The target is the CheB-type methylesterase domain of protein-glutamate methylesterase/protein-glutamine glutaminase 2 from Hahella chejuensis.

Target sequence: IAGANKIAALGTSTGGTQALEYVLTRLPRNCPGIVIVQHMPEKFTAAFAERLNSICELEILEAESGHQVAPGRALIAPGGKHMLLRRSGAQYFVEIMSGPPVNRHRPSVDVLFRSVAQAAGRNALGVIMTGMGDDGAKGLLEMRNAGALTIGQDERSCIVYGMPKEAAKIGAVTREISLERIPQCVL

Starting minibinder: MTAEELAKEIKKEIKEAFDEPQEKLGELIKALKKLIKALEKGKGKDDEEKEEAKEKKFDFEFEIEEFLGAVDWYQLVLKWAAKDIEKFIKEN

The two are predicted to dock like this:
């Protein structure tokens, strides 16, 4: 639906903390709401979010259930739990859920991306970025099939071209884009 | 904030960040040992032994990812420490 809330979903692993810093520090306060999974130990996600919040124009938070996804805000899934996007009327919010690892990860990018496909459909942009393994590939395909725009970080700019490679192999990626151009795509 | 206070805070953050790659290296070594043992069994070409070796290879690859992620975090903490020092110098 044109003009509705637009959101971006980002999935990262190995090399992702530096890639996320690059992207988030280059976004203005009026960017779309962002939901993020970075494969990261539970004890570090709060410190990561807090530091990013201090150096970005955006509000960056470690997510809690009920946090609204809104322009100028990025929510980072807490380590040790899963994060899902939910919709209530015209608003998006997140739910933080316990559960078993998915693709050996908790949080899992697939869990986030699948929920974004269901809740936001064509109102979403999905971005799969540097990381080892294949977590997020199937969820990004679900987002593409739901009408979302889908981007994979290109090989040249990845620390590890694993997750974007696997997503591309199954047809989940519409465009491969260098890290340097991802901030423009999120806007 | 004084230079001594900044140095103390940075040392604490670096120490906490360094423990993670150390722990993950230990887990990676354990996974490697299990893979080597499974590969030695797989020489007999028994389907169960071949499947066990494949599972241990997957486990080892996962531990590589965990270790590299911990290194990535440590590198970022060092980068932020350097930027904090640079900012302190400019402001003082």
């Amino acid at each position: 639906i044109a003009g509705a809330n637009k959101i971006a979903a980002l999935g990262t692993s190995t090399g992702g903390t530096q890639a996320l810093e690059y992207v988030l520090t280059r976004l203005p306060r009026n960017c779309p709401g962002i939901v993020i999974v970075q494969h990261m130990p539970e004890k570090f996600t709060a410190a990561f979010a807090e530091r990013l919040n201090s150096i970005c124009e955006l509000e960056i938070l470690e997510a809690e259930s009920g946090h609204q996804v809104a322009p100028g805000r990025a929510l980072i899934a807490p380590g040790g739990k899963h994060m899902l996007l939910r919709r209530s009327g015209a608003q998006y919010f997140v739910e933080i859920m316990s559960g078993p690892p998915v693709n050996r990860h908790r949080p899992s990018v697939d869990v986030l991306f699948r929920s974004v496909a269901q809740a936001a459909g064509r109102n979403a942009l999905g971005v799969i970025m540097t990381g080892m393994g294949d977590d997020g590939a199937k969820g990004l395909l679900e987002m593409r099939n739901a009408g979302a725009l889908t981007i994979g970080q290109d090989e040249r700019s990845c620390i590890v071209y694993g997750m974007p490679k696997e997503a591309a192999k199954i047809g989940a990626v519409t465009r491969e884009i260098s890290l340097e151009r991802i901030p423009q795509c999120v806007l | 904030m004084t230079a001594e206070e900044l140095a103390k805070e940075i040392k604490k953050e670096i120490k906490e960040a360094f423990d993670e790659p150390q722990e993950k290296l230990g887990e990676l070594i354990k996974a490697l040992k299990k893979l080597i043992k499974a590969l030695e069994k797989g020489k007999g070409k028994d389907d169960e032994e071949k499947e066990e070796a494949k599972e241990k290879k997957f486990d080892f690859e996962f531990e590589i990812e965990e270790f590299l992620g911990a290194v990535d975090w440590y590198q970022l903490v060092l980068k932020w420490a350097a930027k904090d020092i640079e900012k302190f110098i400019k402001e003082n």

All structures and binding outcomes here are computed from models of the interface, not measured.

## Mutant 1: D59P

Following D59P, the binder is predicted to bind far less tightly than the starting design, our first template. D59, in the binder's second helix, forms a salt bridge with target R104. Proline removes the charge and probably distorts the helix, and the mutant has no reliable placement on the target.

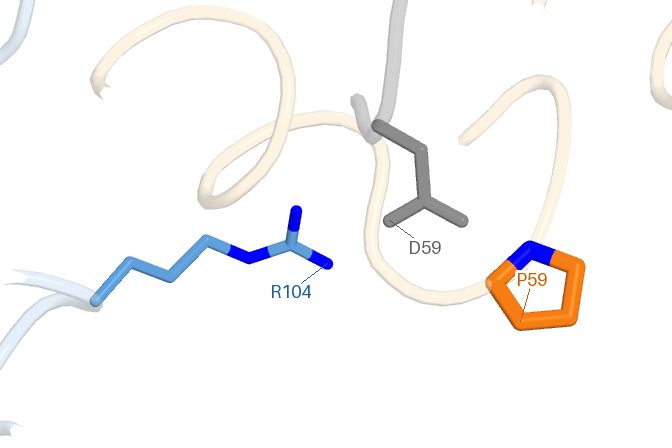
D59P overlaid on the template's pose near target R104, with the old side chain gray, the new one orange and target residues blue. Only one of the repeated predictions is pictured each time, with dashes for its possible hydrogen bonds; only those that persist from model to model count as bonds in the text.

## Mutant 2: W80F

W80F against the template: much weaker predicted binding. Binder W80, further along helix 2, lies against target E21, F48 and R51, hydrogen bonds to E21, and makes a backbone hydrogen bond with R51. Phenylalanine is smaller and lacks the indole NH, which may be why no convincing complex emerges.

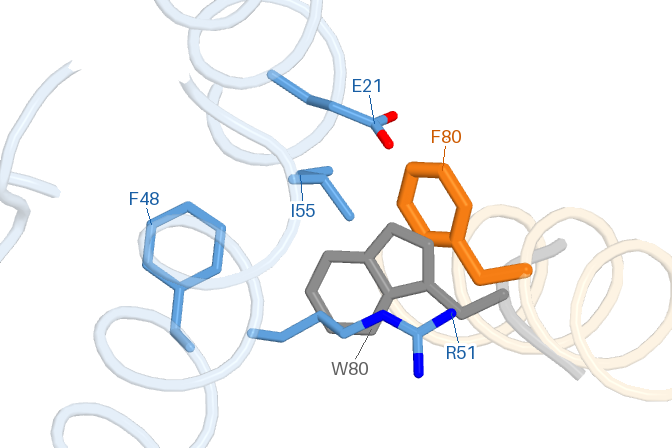
W80F overlaid on the template's pose, with target E21, F48, R51 and I55.

## Mutant 3: D59Q and W80Y

Swapping in D59Q and W80Y is expected to leave a far weaker binder. Glutamine cannot pair charges with target R104, and tyrosine probably reproduces neither the indole's shape nor its approach to target E21. The binding mode becomes uncertain, and either mutation could be responsible.

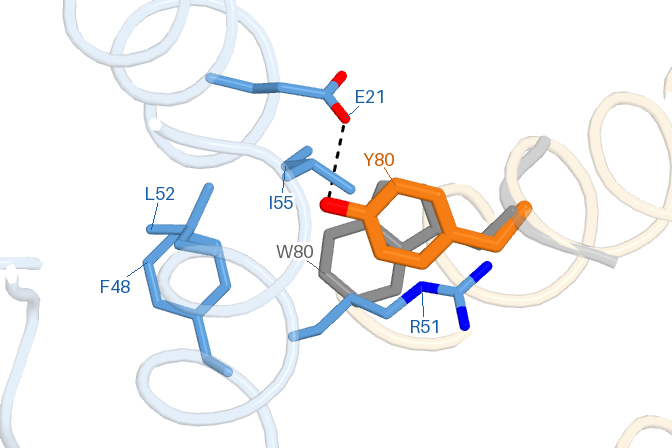
W80Y among target E21, F48, R51, L52 and I55.

## Mutant 4: D72S

Under D72S, predicted affinity drops sharply. Binder D72 sits against target G15 at the start of a target helix, hydrogen bonding to T17, including its backbone, and to Q18. A carboxylate suits the partial positive charge at such a helix end. Serine is presumably too short and neutral to substitute, and the mutant does not dock reliably.

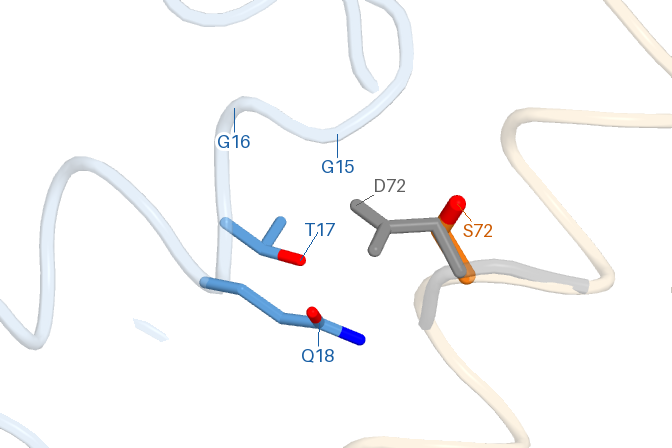
D72S beside target G15, G16, T17 and Q18.

## Mutant 5: F62Y

Following F62Y, the binder is predicted to bind less tightly. Binder F62, in helix 2, rests against R104 in a target loop. Tyrosine keeps the ring, so its hydroxyl may be awkward to accommodate, but the modelled complex is too uncertain to show how.

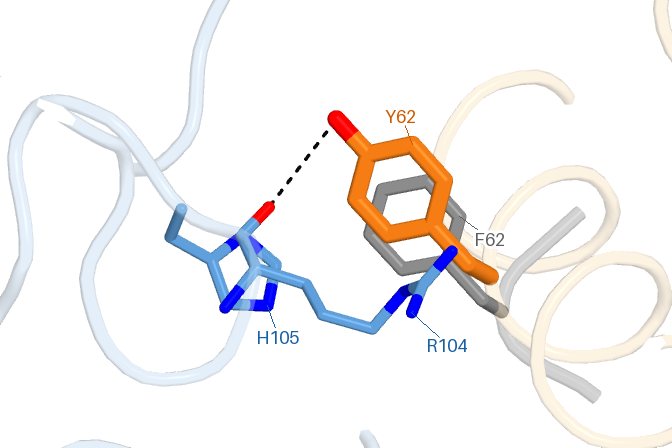
F62Y with target R104 and H105.

## Mutant 6: K79H and D84L

K79H with D84L, against the template: far weaker in the prediction. These binder residues flank W80 with salt bridges, K79 to target E21 and D84 to target R51. Histidine is mostly neutral and leucine is nonpolar, so lost charge pairing may explain the poorly defined complex, though the mutations' effects cannot be separated.

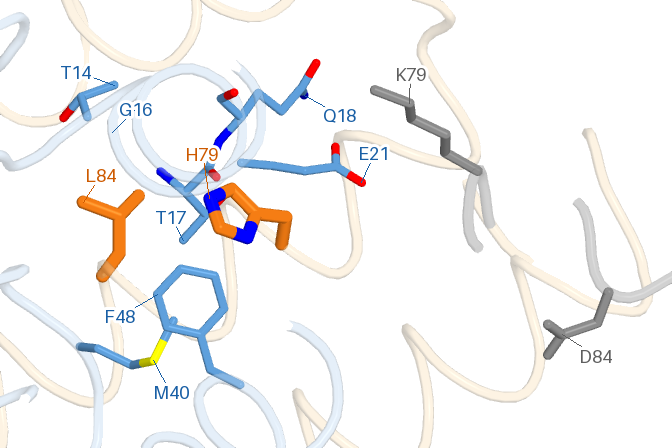
K79H and D84L overlaid on the template's pose, with target residues including T17, Q18, E21 and F48.

## Mutant 7: D59S and D84N

Swapping in D59S and D84N gives a much weaker predicted binder. The aspartates pair with target R104 and R51 at opposite ends of the interface. Their replacements are polar but neutral, and no dependable placement remains, suggesting that charge matters at one or both positions.

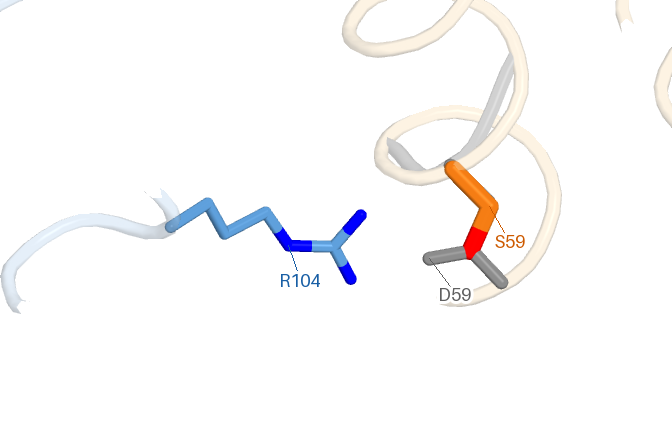
D59S overlaid on the template's pose near target R104.

## Mutant 8: F58G

Under F58G, predicted affinity goes up. Binder F58, in helix 2, leans on target R104, which glycine only grazes. Elsewhere, binder E23 gains a salt bridge to target K43, and binder E65 a hydrogen bond to target H39. Removing the ring may let the binder settle differently, outweighing glycine's usual cost in a helix. F58G is carried forward in the new template.

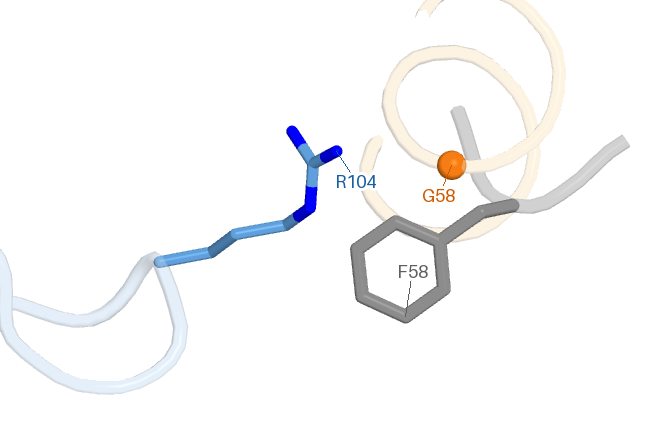
F58G beside target R104.

## Mutant 9: L76V

Following L76V, the binder is expected to bind far less tightly. In this template, L76 reaches from helix 2 to target T17, Q18 and F48. Valine is shorter, β-branched and less comfortable in a helix, so it probably fills this space poorly; the mutant has no well-defined binding mode.

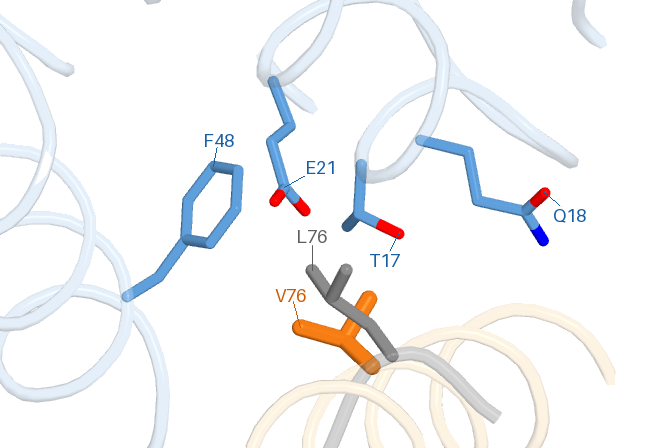
L76V with target T17, Q18, E21 and F48.

## Mutant 10: E23P and L76M

E23P with L76M, against the template: much weaker computed binding. Proline removes the helix 1 charge that pairs with target K43 and may bend that helix. Methionine puts a more flexible chain where leucine meets target T17, Q18 and F48. Without a trustworthy complex or either single mutant, the cause stays open.

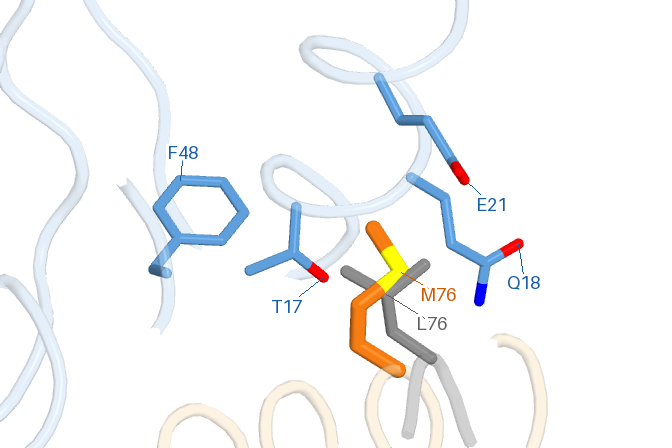
L76M with target T17, Q18, E21 and F48.

## Mutant 11: I64V

Swapping in I64V is predicted to leave a far weaker binder. Binder I64, in helix 2, makes a hydrophobic contact with target M132. Valine is only one carbon smaller, yet docking becomes unreliable. Lost reach is plausible, although that contact hardly explains so large an effect.

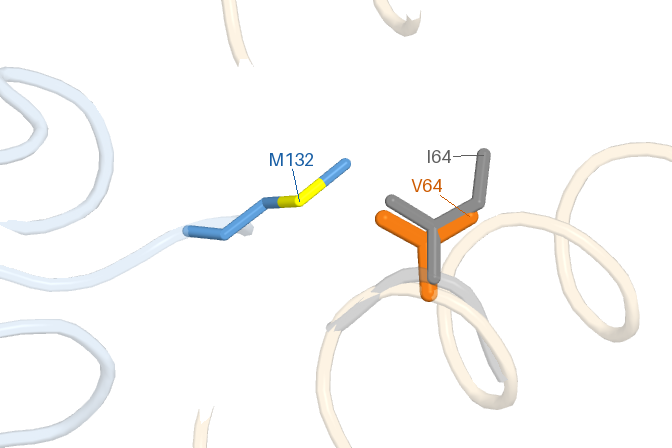
I64V next to target M132.

## Mutant 12: E65P

Under E65P, modelled affinity falls steeply. Binder E65 hydrogen bonds to target S13, H39 and H105 and lies against H105 and M132. Proline cannot supply those side-chain bonds and probably disrupts helix 2, and the mutant's position on the target is unresolved.

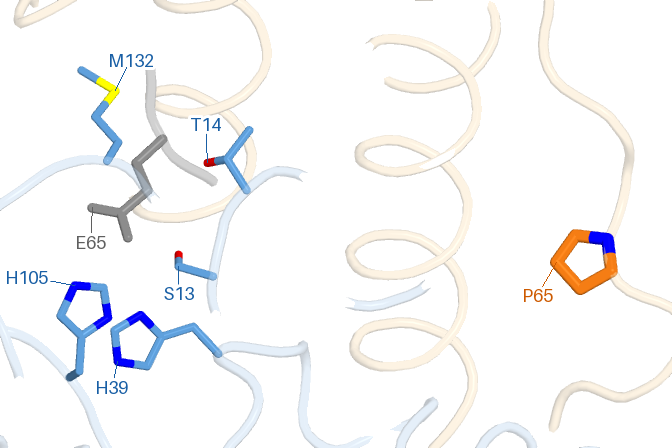
E65P overlaid on the template's pose, with target S13, T14, H39, H105 and M132.

## Mutant 13: E61K

Following E61K, the binder is predicted to bind about as tightly as the template, which stays unchanged. Either side chain at this helix 2 position only brushes target M132, probably explaining why charge reversal is tolerated. The bridge from binder E23 to target K43 disappears, suggesting that it contributes little.

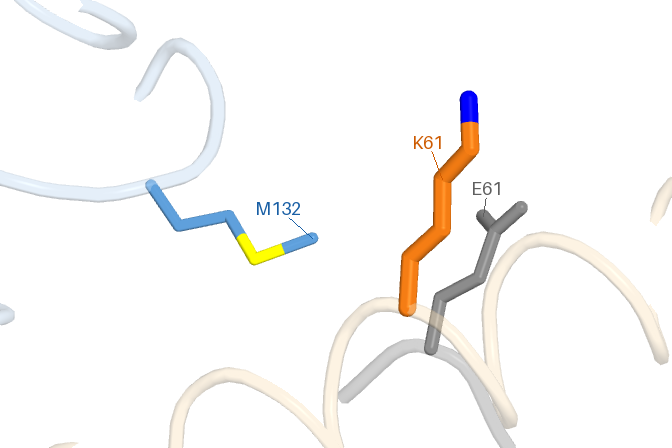
E61K near target M132.

## Mutant 14: D72E

D72E against the template: weaker predicted binding. Here binder D72 contacts target T14 and hydrogen bonds to the backbone of target G15. Glutamate keeps that bond but lies against G15 instead. Binder L76 loses target Q18, binder W80 its hydrogen bond to target E21, and binder E23 its bridge to target K43. The longer chain may displace the helix; taken with D72S, this suggests that both length and charge matter.

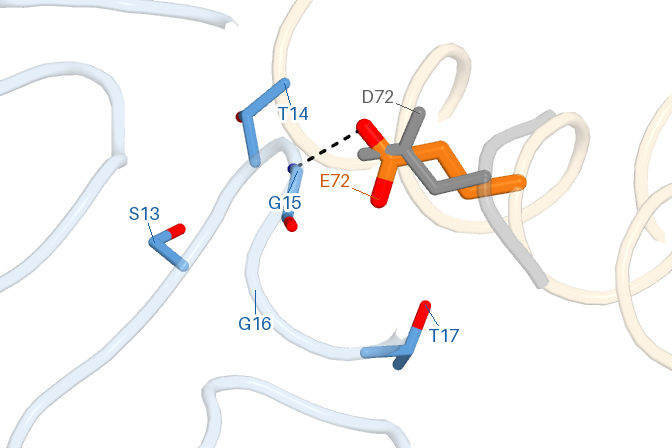
D72E alongside target S13, T14, G15, G16 and T17.

## Mutant 15: E20D and W73F

Swapping in E20D and W73F is expected to leave a much weaker binder. Binder E20, in helix 1, pairs with target K43 and touches F44, while binder W73, in helix 2, covers the target's hydrophobic M40, F44, A47 and F48. Both replacements are smaller and may fall short, but no credible complex shows which matters.

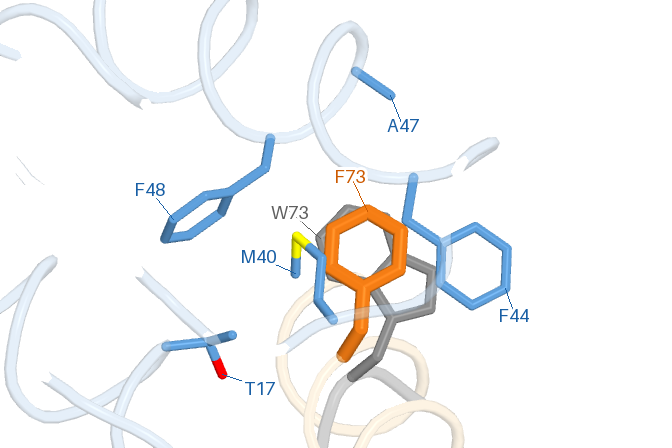
W73F with target T17, M40, F44, A47 and F48.

## Mutant 16: I10V and G69N

Under I10V and G69N, predicted affinity rises greatly. Binder position 10, in helix 1, has no consistent target contact before or after. Neither does G69 in helix 2, but N69 hydrogen bonds to target S13 and T14 and to the backbone of T14 and H39. Its amide can both donate and accept, which suits these polar loops.

Binder E20 also gains contact with target P41, and binder L68 with target T14, while binder E23 loses its bridge to target K43. The contacts make N69 a plausible contributor, but neither mutation is tested alone. Both join F58G in the template.

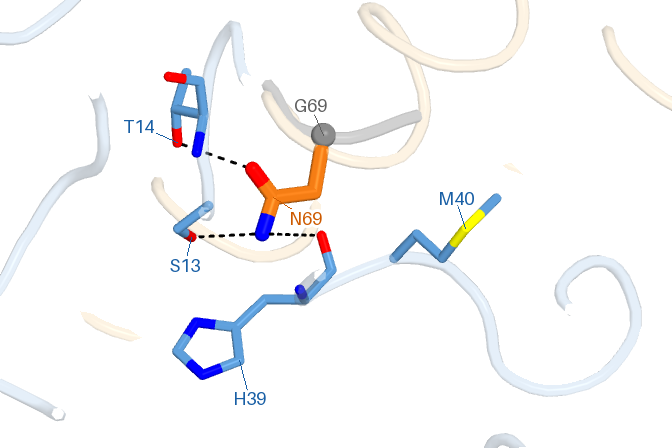
G69N among target S13, T14, H39 and M40.

## Mutant 17: W73L

Following W73L, the binder is predicted to bind far less tightly. Tryptophan spans target M40, F44, A47 and F48, whereas leucine reaches only F44. Neighbouring binder D72 also loses its contact with target G15 and its bond to the T17 backbone. This patch seems to need a broad side chain as well as a hydrophobic one.

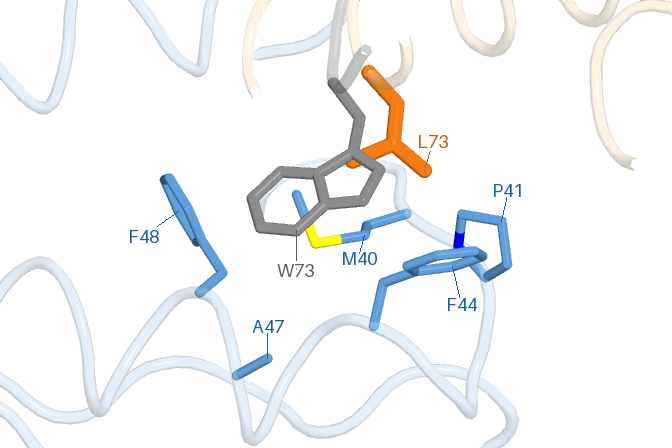
W73L with target M40, P41, F44, A47 and F48.

## Mutant 18: F62L and I85K

F62L with I85K, against the template: far weaker in the prediction. Leucine at binder position 62 keeps contact with target R104 but loses H105. Position 85, also in helix 2, has no lasting target contact either way, though lysine could disturb the binder's own packing.

Binder L6 and E9 now meet target F44, with L6 also touching A47. Meanwhile binder E20 leaves target P41 and F44, and binder W80 loses its backbone hydrogen bond with target R51. This suggests a shifted binder, which either mutation could cause.

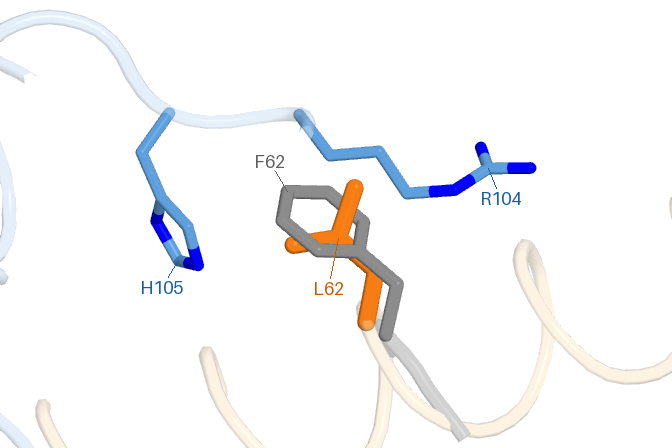
F62L beside target R104 and H105.

## The final design

The best design is mutant 16, carrying I10V, F58G and G69N. It is predicted to bind far better than the start, and its interface is modelled with confidence.

Final sequence: MTAEELAKEVKKEIKEAFDEPQEKLGELIKALKKLIKALEKGKGKDDEEKEEAKEKKGDFEFEIEEFLNAVDWYQLVLKWAAKDIEKFIKEN

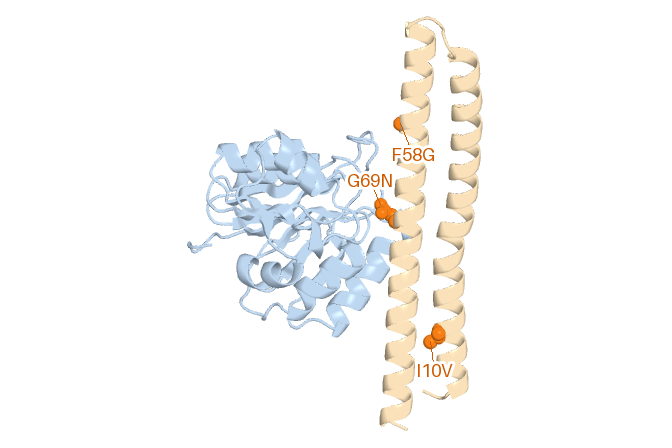
The final complex, with the target pale blue, the binder pale orange and the mutations I10V, F58G and G69N as orange spheres.

## What this target wants

The predictions favor a binder helix with large hydrophobic side chains around target F48: tryptophan at 73, leucine at 76, and tryptophan at 80, which also hydrogen bonds to target E21. Beside these, they favor polar groups that fit the target's loops and helix end: glutamate at 65, aspartate at 72, and asparagine at 69, tested only alongside V10. Phenylalanine at 62 suits target R104 and H105, and isoleucine at 64 suits target M132.

The best model also pairs binder E20, D59, K79 and D84 with target K43, R104, E21 and R51, respectively, although no mutant cleanly isolates these charges. Binder position 58 does better with glycine than phenylalanine, and 61 tolerates either charge. The predictions argue against prolines in the interface helices, smaller side chains at 64, 73, 76 or 80, serine or glutamate at 72, and neutralizing the salt bridges along helix 2.